Researcher: The target is a CGNR zinc finger domain-containing protein from Lentzea, possibly just one domain of it.

Target sequence: MLALDFVNTLTAEEDRLPQWLAEQGLPWSEAVLELRGHVEAAVLAARDGREPDLAPVNAALRGAPAYEVLSWSGSVVRTKEREGDEVTRALAVLAGATADLLTSPAVLKVKTCEGPGCRLLFVPAHPRRRWCDPATCGNRVRVARYYQRHKD

Starting minibinder: SPEARDALREKIKELIYIGFRIDYMAFRAIAKATYKGSKIYNFAKRQQKKLVKNFKRKNRLVDAAFAQ

Predicted structure:
Amino acid sequence: MLALDFVNTLTAEEDRLPQWLAEQGLPWSEAVLELRGHVEAAVLAARDGREPDLAPVNAALRGAPAYEVLSWSGSVVRTKEREGDEVTRALAVLAGATADLLTSPAVLKVKTCEGPGCRLLFVPAHPRRRWCDPATCGNRVRVARYYQRHKD
Amino acid sequence: SPEARDALREKIKELIYIGFRIDYMAFRAIAKATYKGSKIYNFAKRQQKKLVKNFKRKNRLVDAAFAQ
């Protein structure tokens, strides 16, 4: 889910936004950084059944509205396009992904990873999953419990 | 003017990001084309980490230079 991938660029250890944007082919700007915080807060509020602050998300959508274009490539293809500078279009793309999550039943299933010091958000594939990556965060819990039992 | 100063700051940051993205994606492509754990793979991954740190440092320097 693109909206969660965007929020998860900020980890407990580092901010990975610059490289994630590069990998997505999206520009970096302070406005994109600021939108990430608003997206995280909106997703958590919606998950918890609280009214999210939709104003920053709506402003980003409004900045580069999507419109449909028909084209020919051996068949008629319908695509979405946006106008405006690169940053304004990127904000709208990320806000659109946020709207998709916020209006999906999946938003109610969003969990925060229970791994020590982890803050990542995910939608679990299985109802009892507690960690964003069981092989990594789950193993850290087992290692911590081992040291606690043997430190005395 | 304040508007011209803000525009210059953003333009400099844009140029810094363009350079970062080009180099970062080049080393990412090298890492994807090599065996995990090889000398070339490890070098490419180290360069990616250095590029991220340098990008963040350059942004802080630009902000400091434009502070009033």
């Amino acid at each position: 889910m693109l909206a969660l991938d965007f929020v998860n660029t900020l980890t407990a250890e580092e901010d990975r936004l610059p490289q994630w944007l590069a990998e997505q082919g999206l520009p970096w700007s302070e406005a994109v950084l600021e939108l990430r915080g608003h997206v995280e807060a909106a997703v958590l509020a919606a998950r918890d059944g609280r009214e999210p602050d939709l104003a920053p998300v709506n402003a980003a959508l409004r900045g580069a509205p999507a419109y449909e274009v028909l084209s020919w490539s051996g068949s008629v293809v319908r695509t979405k396009e946006r106008e405006g500078d690169e940053v304004t279009r990127a904000l709208a793309v990320l806000a659109g992904a946020t709207a998709d999550l916020l209006t999906s039943p999946a938003v109610l299933k969003v969990k925060t990873c229970e791994g020590p010091g982890c803050r990542l958000l995910f939608v679990p594939a299985h109802p009892r999953r507690r960690w964003c990556d069981p092989a990594t965060c789950g193993n850290r819990v087992r290692v911590a419990r081992y040291y606690q039992r043997h430190k005395d | 003017s304040p508007e011209a100063r803000d525009a210059l700051r953003e333009k400099i940051k844009e140029l810094i990001y363009i350079g970062f993205r080009i180099d970062y994606m080049a080393f990412r492509a090298i890492a994807k084309a090599t065996y995990k754990g090889s000398k070339i793979y490890n070098f490419a991954k180290r360069q990616q980490k250095k590029l991220v740190k340098n990008f963040k440092r350059k942004n802080r320097l630009v902000d400091a230079a434009f502070a009033q």

Modeller: All structures and binding effects here are a model's predictions, presumably reasonable but not measured.

Researcher: The first round is Y17F+F55H+K56L. What do those binder residues touch?

Modeller: Tyr17 hydrogen-bonds to the target's backbone at Ala22 and Leu26 and rests on its Pro27 and Trp28. Phe55 meets target Pro18 and Trp28, and Lys56 bonds to the Asp15 backbone. The combination is predicted to be severely damaging, with no reliable placement on the target. Losing the tyrosine hydroxyl could matter, but its effect cannot be separated out.

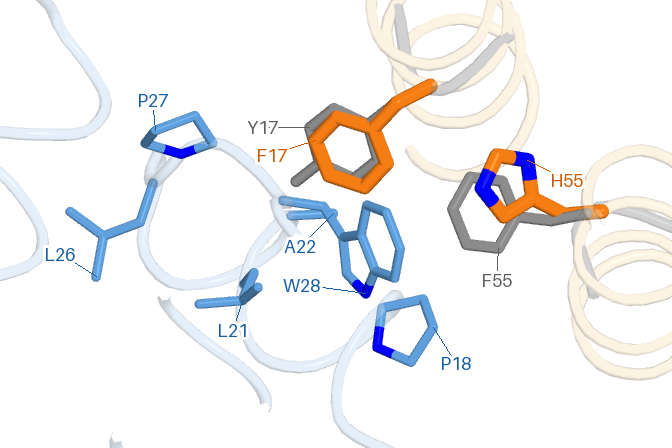
Y17F and F55H overlaid on the earlier pose near target Pro18, Ala22, Leu26 and Trp28, with old side chains gray, new ones orange and target residues blue. In every panel, a dashed line is a polar contact in that particular model; the text follows the consensus of the predictions, so the two can differ.

Researcher: What about M25Q+V52Y?

Modeller: Met25, in the binder's first helix, lies against target Ala22 and Glu23, while Val52, in the second, touches target Gln19. This is a poorer predicted binder. Gln25 bonds to the backbone of methionine's former partners, and Tyr52 still meets Gln19. However, binder Lys13 loses its salt bridge to target Glu30 and Phe55 leaves Trp28, which may outweigh the gains.

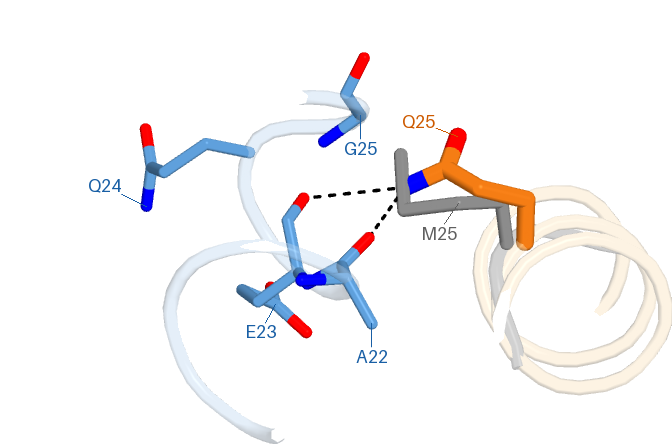
M25Q beside target Ala22 and Glu23, with the old binder overlaid on the new pose.

Researcher: And V52Y in different company, as T34S+V52Y+N59H?

Modeller: Besides binder Val52 on target Gln19, this changes Thr34, a loop residue with no steady contact, and Asn59, which only grazes target Trp28. It is predicted to be advantageous and becomes the current lead. Tyr52 now spans target Pro18 and Gln19 and bonds to the Asp15 backbone, a bond binder Lys56 gives up. His59 settles against Trp28, while Ser34 stays clear. The larger rings plausibly cover more surface, though no single change can take the credit.

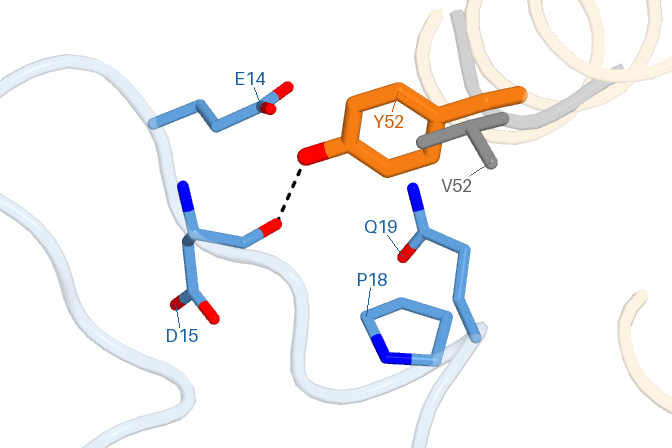
V52Y beside target Asp15, Pro18 and Gln19.

Researcher: How does K56L+L61A fare?

Modeller: Both sit in the binder's second helix, and neither has a lasting target contact in the current lead. The pair is expected to enhance affinity and is carried forward. The replacements make no steady contact either, and binder Asp63 returns to the vicinity of the similarly charged target Glu30. The contacts do not explain this gain.

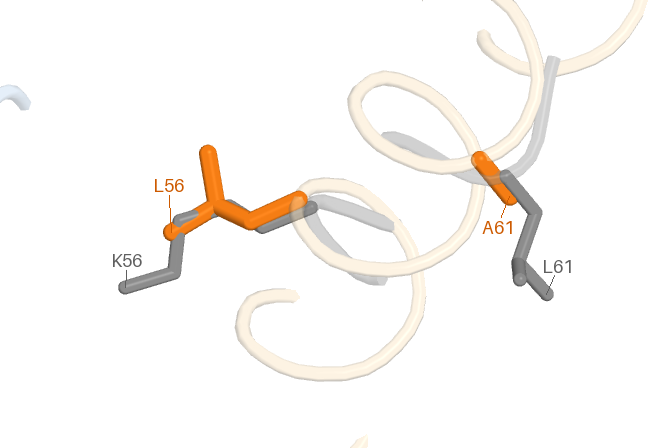
K56L and L61A, with no target residue near enough to draw.

Researcher: What happens with Y17N+R28Q+Y52W?

Modeller: Binder Tyr17 covers target Pro18, Pro27 and Trp28 alongside its backbone bonds, Arg28 pairs with target Glu23, and Tyr52 touches Asp15, Pro18 and Gln19. The variant is a far poorer predicted binder, without a trustworthy pose. Asparagine probably lacks tyrosine's reach and flat surface, but the lost charge or bulkier tryptophan could also contribute.

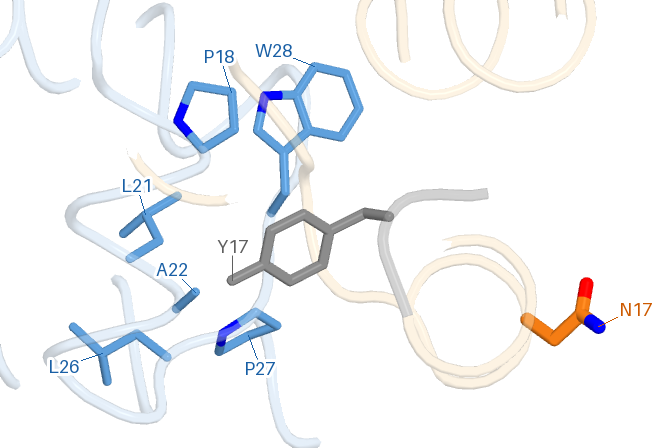
Y17N overlaid on the earlier pose near target Pro18, Ala22, Leu26 and Trp28.

Researcher: And K13A+H59M?

Modeller: Both binder residues lean on target Trp28, and Lys13 also forms the salt bridge with Glu30. These changes are expected to reduce affinity sharply. Ala13 holds no steady contact, and Met59 only brushes Trp28. Lysine offers a hydrocarbon stem for the ring and a positive tip for the acid, and alanine presumably replaces neither.

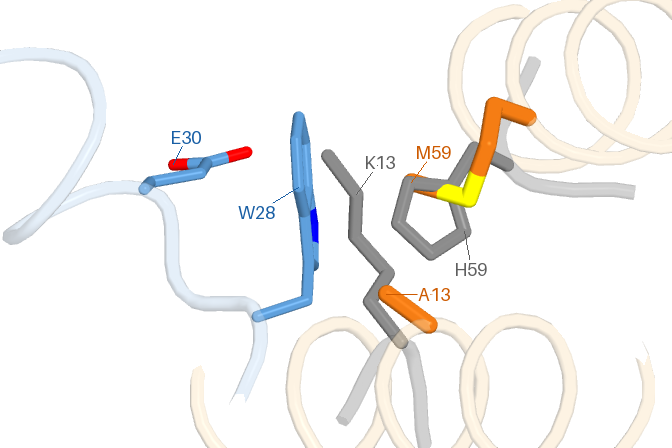
K13A and H59M beside target Trp28 and Glu30.

Researcher: What does F20Y+Y24V+M25L do?

Modeller: These binder residues face one target helix. Phe20 covers its Pro18 and Gln19, Tyr24 spans Gln19, Ala22 and Glu23 and hydrogen-bonds to that glutamate, and Met25 touches Ala22 and Glu23. The set is predicted to be highly damaging, and no dependable complex emerges. Valine is a plausible culprit, being short, unable to make that bond and less suited to helices.

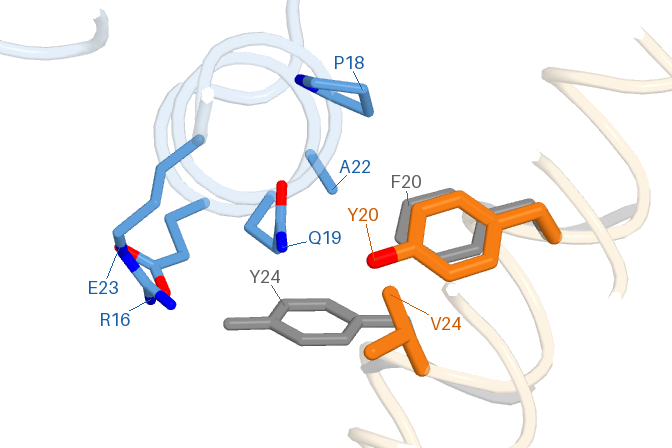
Y24V and F20Y overlaid on the earlier pose near target Pro18, Gln19, Ala22 and Glu23.

Researcher: What about E10K+F20Y?

Modeller: Binder Glu10 sits against target Glu30, negative beside negative, and Phe20 lies on Pro18 and Gln19. This is a better predicted binder and becomes the current lead. Lys10 touches Glu30 without a salt bridge, and Tyr20 keeps only Pro18. Binder Glu14 gains target Ser29, and Tyr17 trades its Leu26 backbone bond for one to Pro18. Relief of charge repulsion is a likely reason, although it is not isolated.

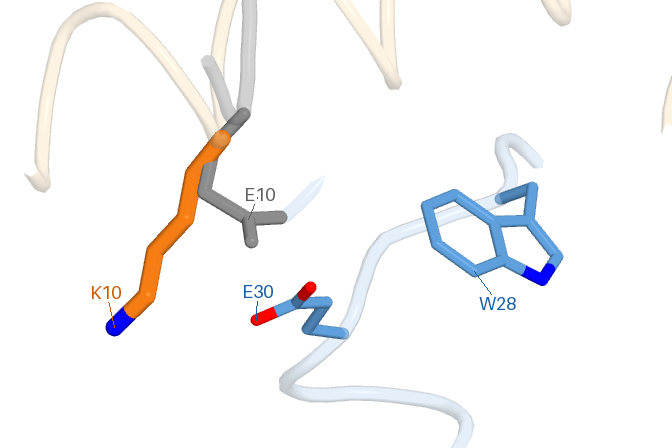
E10K beside target Trp28 and Glu30.

Researcher: How about R21K+Y24W+Y52V?

Modeller: Binder Arg21 now rests on target Ala22, bonds to the Leu26 backbone and pairs with Glu86. Tyr24 lies along target Gln19, Ala22 and Glu23, and Tyr52 by Asp15, Pro18 and Gln19. Affinity is expected to fall steeply, and the pose becomes uncertain. Lysine keeps the charge but may miss arginine's spread of hydrogen bonds, and either tyrosine replacement could spoil the fit.

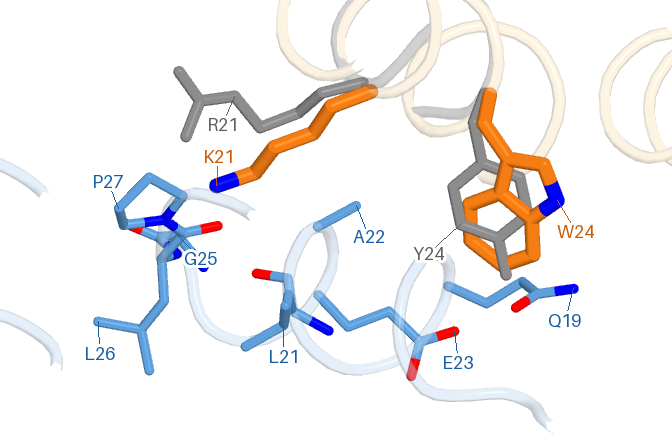
Y24W and R21K overlaid on the earlier pose near target Gln19, Ala22, Glu23 and Leu26.

Researcher: And K13E+Y17V+Y52V?

Modeller: Binder Lys13 holds target Trp28 and Glu30, while Tyr17 and Tyr52 both meet Pro18 and bond to the target backbone. This is a much poorer predicted binder, with no convincing placement. Glu13 would probably repel Glu30, and the valines offer neither rings nor hydroxyls.

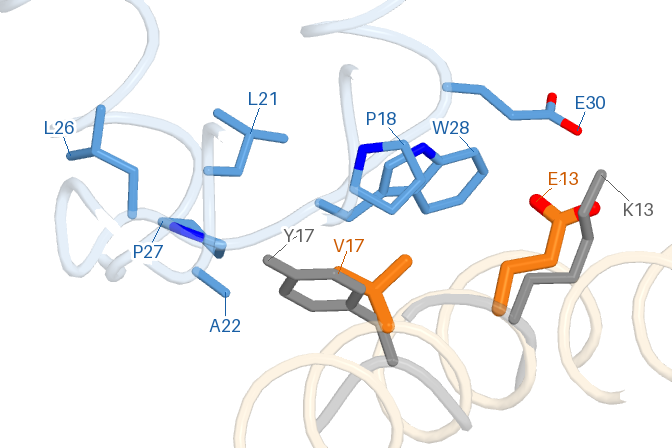
Y17V and K13E overlaid on the earlier pose near target Pro18, Trp28 and Glu30.

Researcher: What comes of R21W+M25Y?

Modeller: Both binder residues touch target Ala22, with Arg21 also reaching Leu26 and Glu86, and Met25 reaching Glu23. The pair is predicted to be very damaging, leaving the binding position unresolved. Bulky rings may crowd this spot, and tryptophan cannot form arginine's salt bridge.

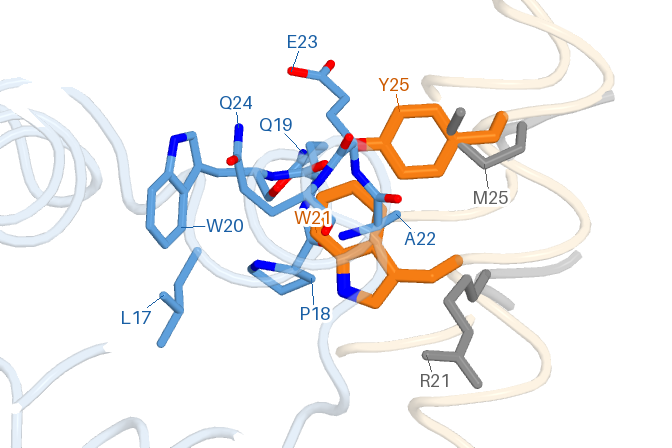
R21W and M25Y overlaid on the earlier pose near target Gln19, Ala22 and Glu23.

Researcher: And Y17V+Y24Q?

Modeller: Binder Tyr17 bonds to the target backbone at Pro18 and Ala22 and covers Pro18, Pro27 and Trp28, while Tyr24 lies on the target helix, bonded to Glu23. A large drop in affinity is expected, again without a credible pose. Glutamine can hydrogen-bond, but neither replacement supplies a broad ring, which may be the problem.

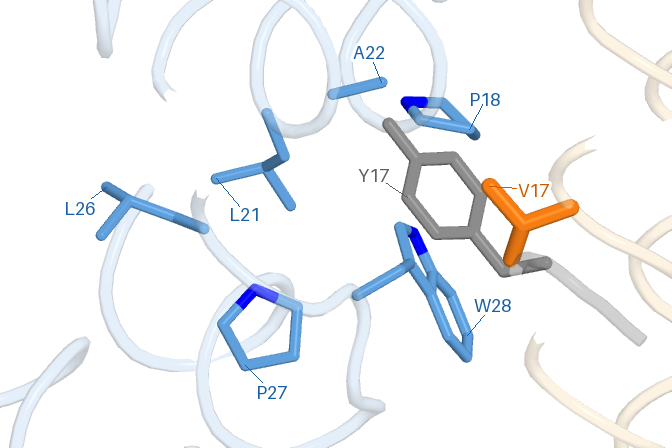
Y17V near target Pro18, Ala22, Pro27 and Trp28.

Researcher: What about Y20F+R28N+Y52F?

Modeller: Binder Tyr20 touches target Pro18, Arg28 pairs with Glu23, and Tyr52 covers Pro18 and Gln19 while bonding to Asp15. The changes are predicted to be tolerated, with about equal binding, so the current lead stays. Both phenylalanines rest on Pro18 and Gln19, the Asp15 bond disappears, and Asn28 hardly reaches Glu23. The rings seem to matter more than their hydroxyls, and this salt bridge looks dispensable here.

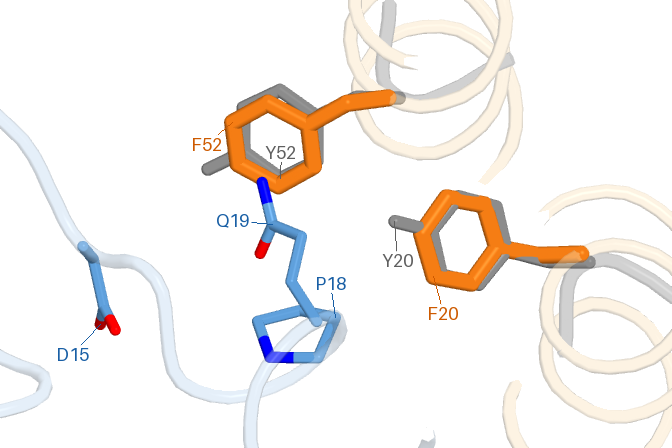
Y52F and Y20F beside target Asp15, Pro18 and Gln19.

Researcher: And Y20L+R28F?

Modeller: These again replace the binder's Tyr20, on target Pro18, and Arg28, on Glu23. The result is a poorer predicted binder. Leu20 only skims Pro18, and Phe28 lies against Glu23 with no charge to offer. Since asparagine at 28 is tolerated, I suspect the missing ring at 20, though phenylalanine beside an acid may also cost something.

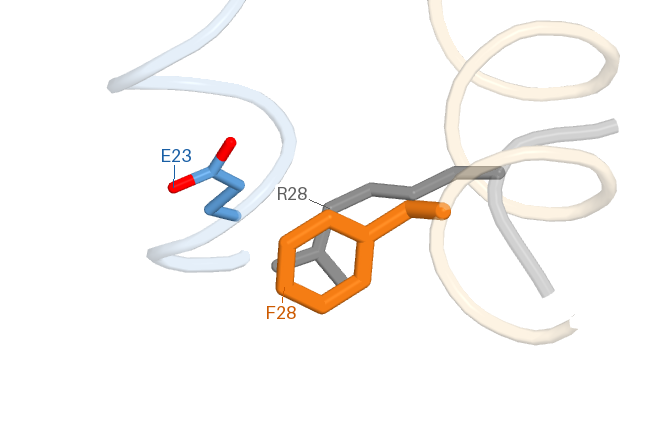
R28F beside target Glu23.

Researcher: What does E14G+Y52R give?

Modeller: Binder Glu14 touches target Ser29, and Tyr52 sits by Asp15, Pro18 and Gln19. This is predicted to be strongly damaging, with no firm pose. Glycine may loosen the binder's first helix, and arginine may fit the proline less well than an aromatic ring does.

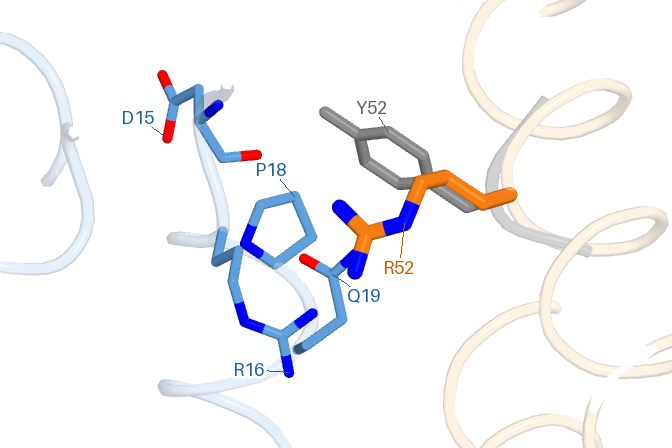
Y52R overlaid on the earlier pose near target Asp15, Arg16, Pro18 and Gln19.

Researcher: How about K13V+Y20L?

Modeller: Binder Lys13 engages target Trp28 and Glu30, and Tyr20 rests on Pro18. The pair is expected to reduce affinity greatly. Val13 scarcely meets Trp28 and has no salt bridge, Leu20 makes no steady contact, and binder Met25 slips off target Glu23. As with alanine, a short, neutral residue at 13 appears inadequate, though Leu20 may share the blame.

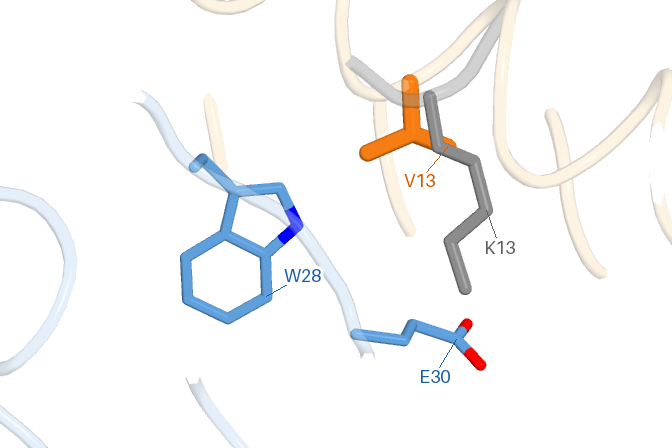
K13V beside target Trp28 and Glu30.

Researcher: And R9Y+D63H?

Modeller: Both binder residues are near target Glu30, Arg9 forming a salt bridge and Asp63 bringing a like charge. The variant is a far poorer predicted binder, and its placement is unreliable. Any relief from removing the aspartate may be outweighed by losing the arginine.

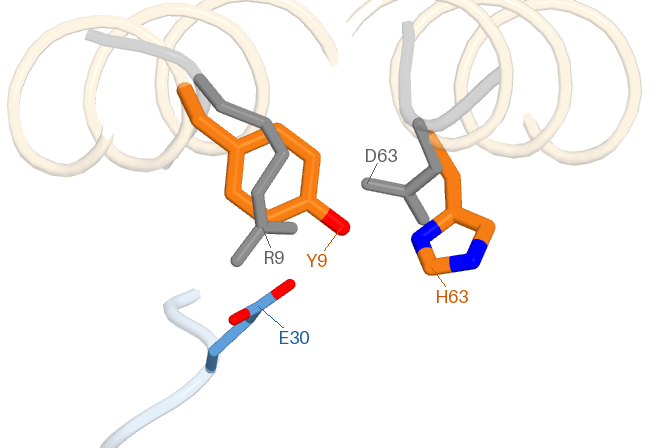
R9Y and D63H overlaid on the earlier pose near target Glu30.

Researcher: Which design comes out best overall?

Modeller: The one carrying E10K+F20Y+T34S+V52Y+K56L+N59H+L61A, a far better predicted binder than the start, with a confidently modelled interface.

Final sequence: SPEARDALRKKIKELIYIGYRIDYMAFRAIAKASYKGSKIYNFAKRQQKKLYKNFLRKHRAVDAAFAQ

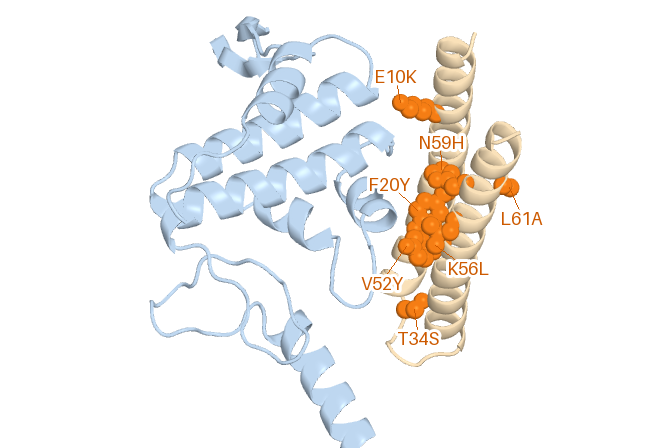
The final complex, with the target pale blue, the binder pale orange and side chains differing from the start as orange spheres.

Researcher: What does this target want from a binder?

Modeller: The predictions favor aromatic rings across the target's Pro18, Gln19, Ala22 and Trp28, flanked by positive charge. On the binder's first helix, that means Tyr17 for packing and backbone bonds, tyrosine or phenylalanine at 20, and Tyr24 with Met25 against the target helix. On the second, it means tyrosine or phenylalanine at 52, with Phe55 and His59 against target Trp28.

They also favor long, basic side chains at binder positions 9, 10 and 13 around target Glu30, and Arg21 reaching target Glu86, while binder Arg28 appears more negotiable. They argue against shrinking the interface rings, shortening Lys13, placing acids at 10 or 13, putting bulky rings at 21 and 25 together, and introducing glycine at 14. Because every round combines changes, each preference for a single position remains an inference.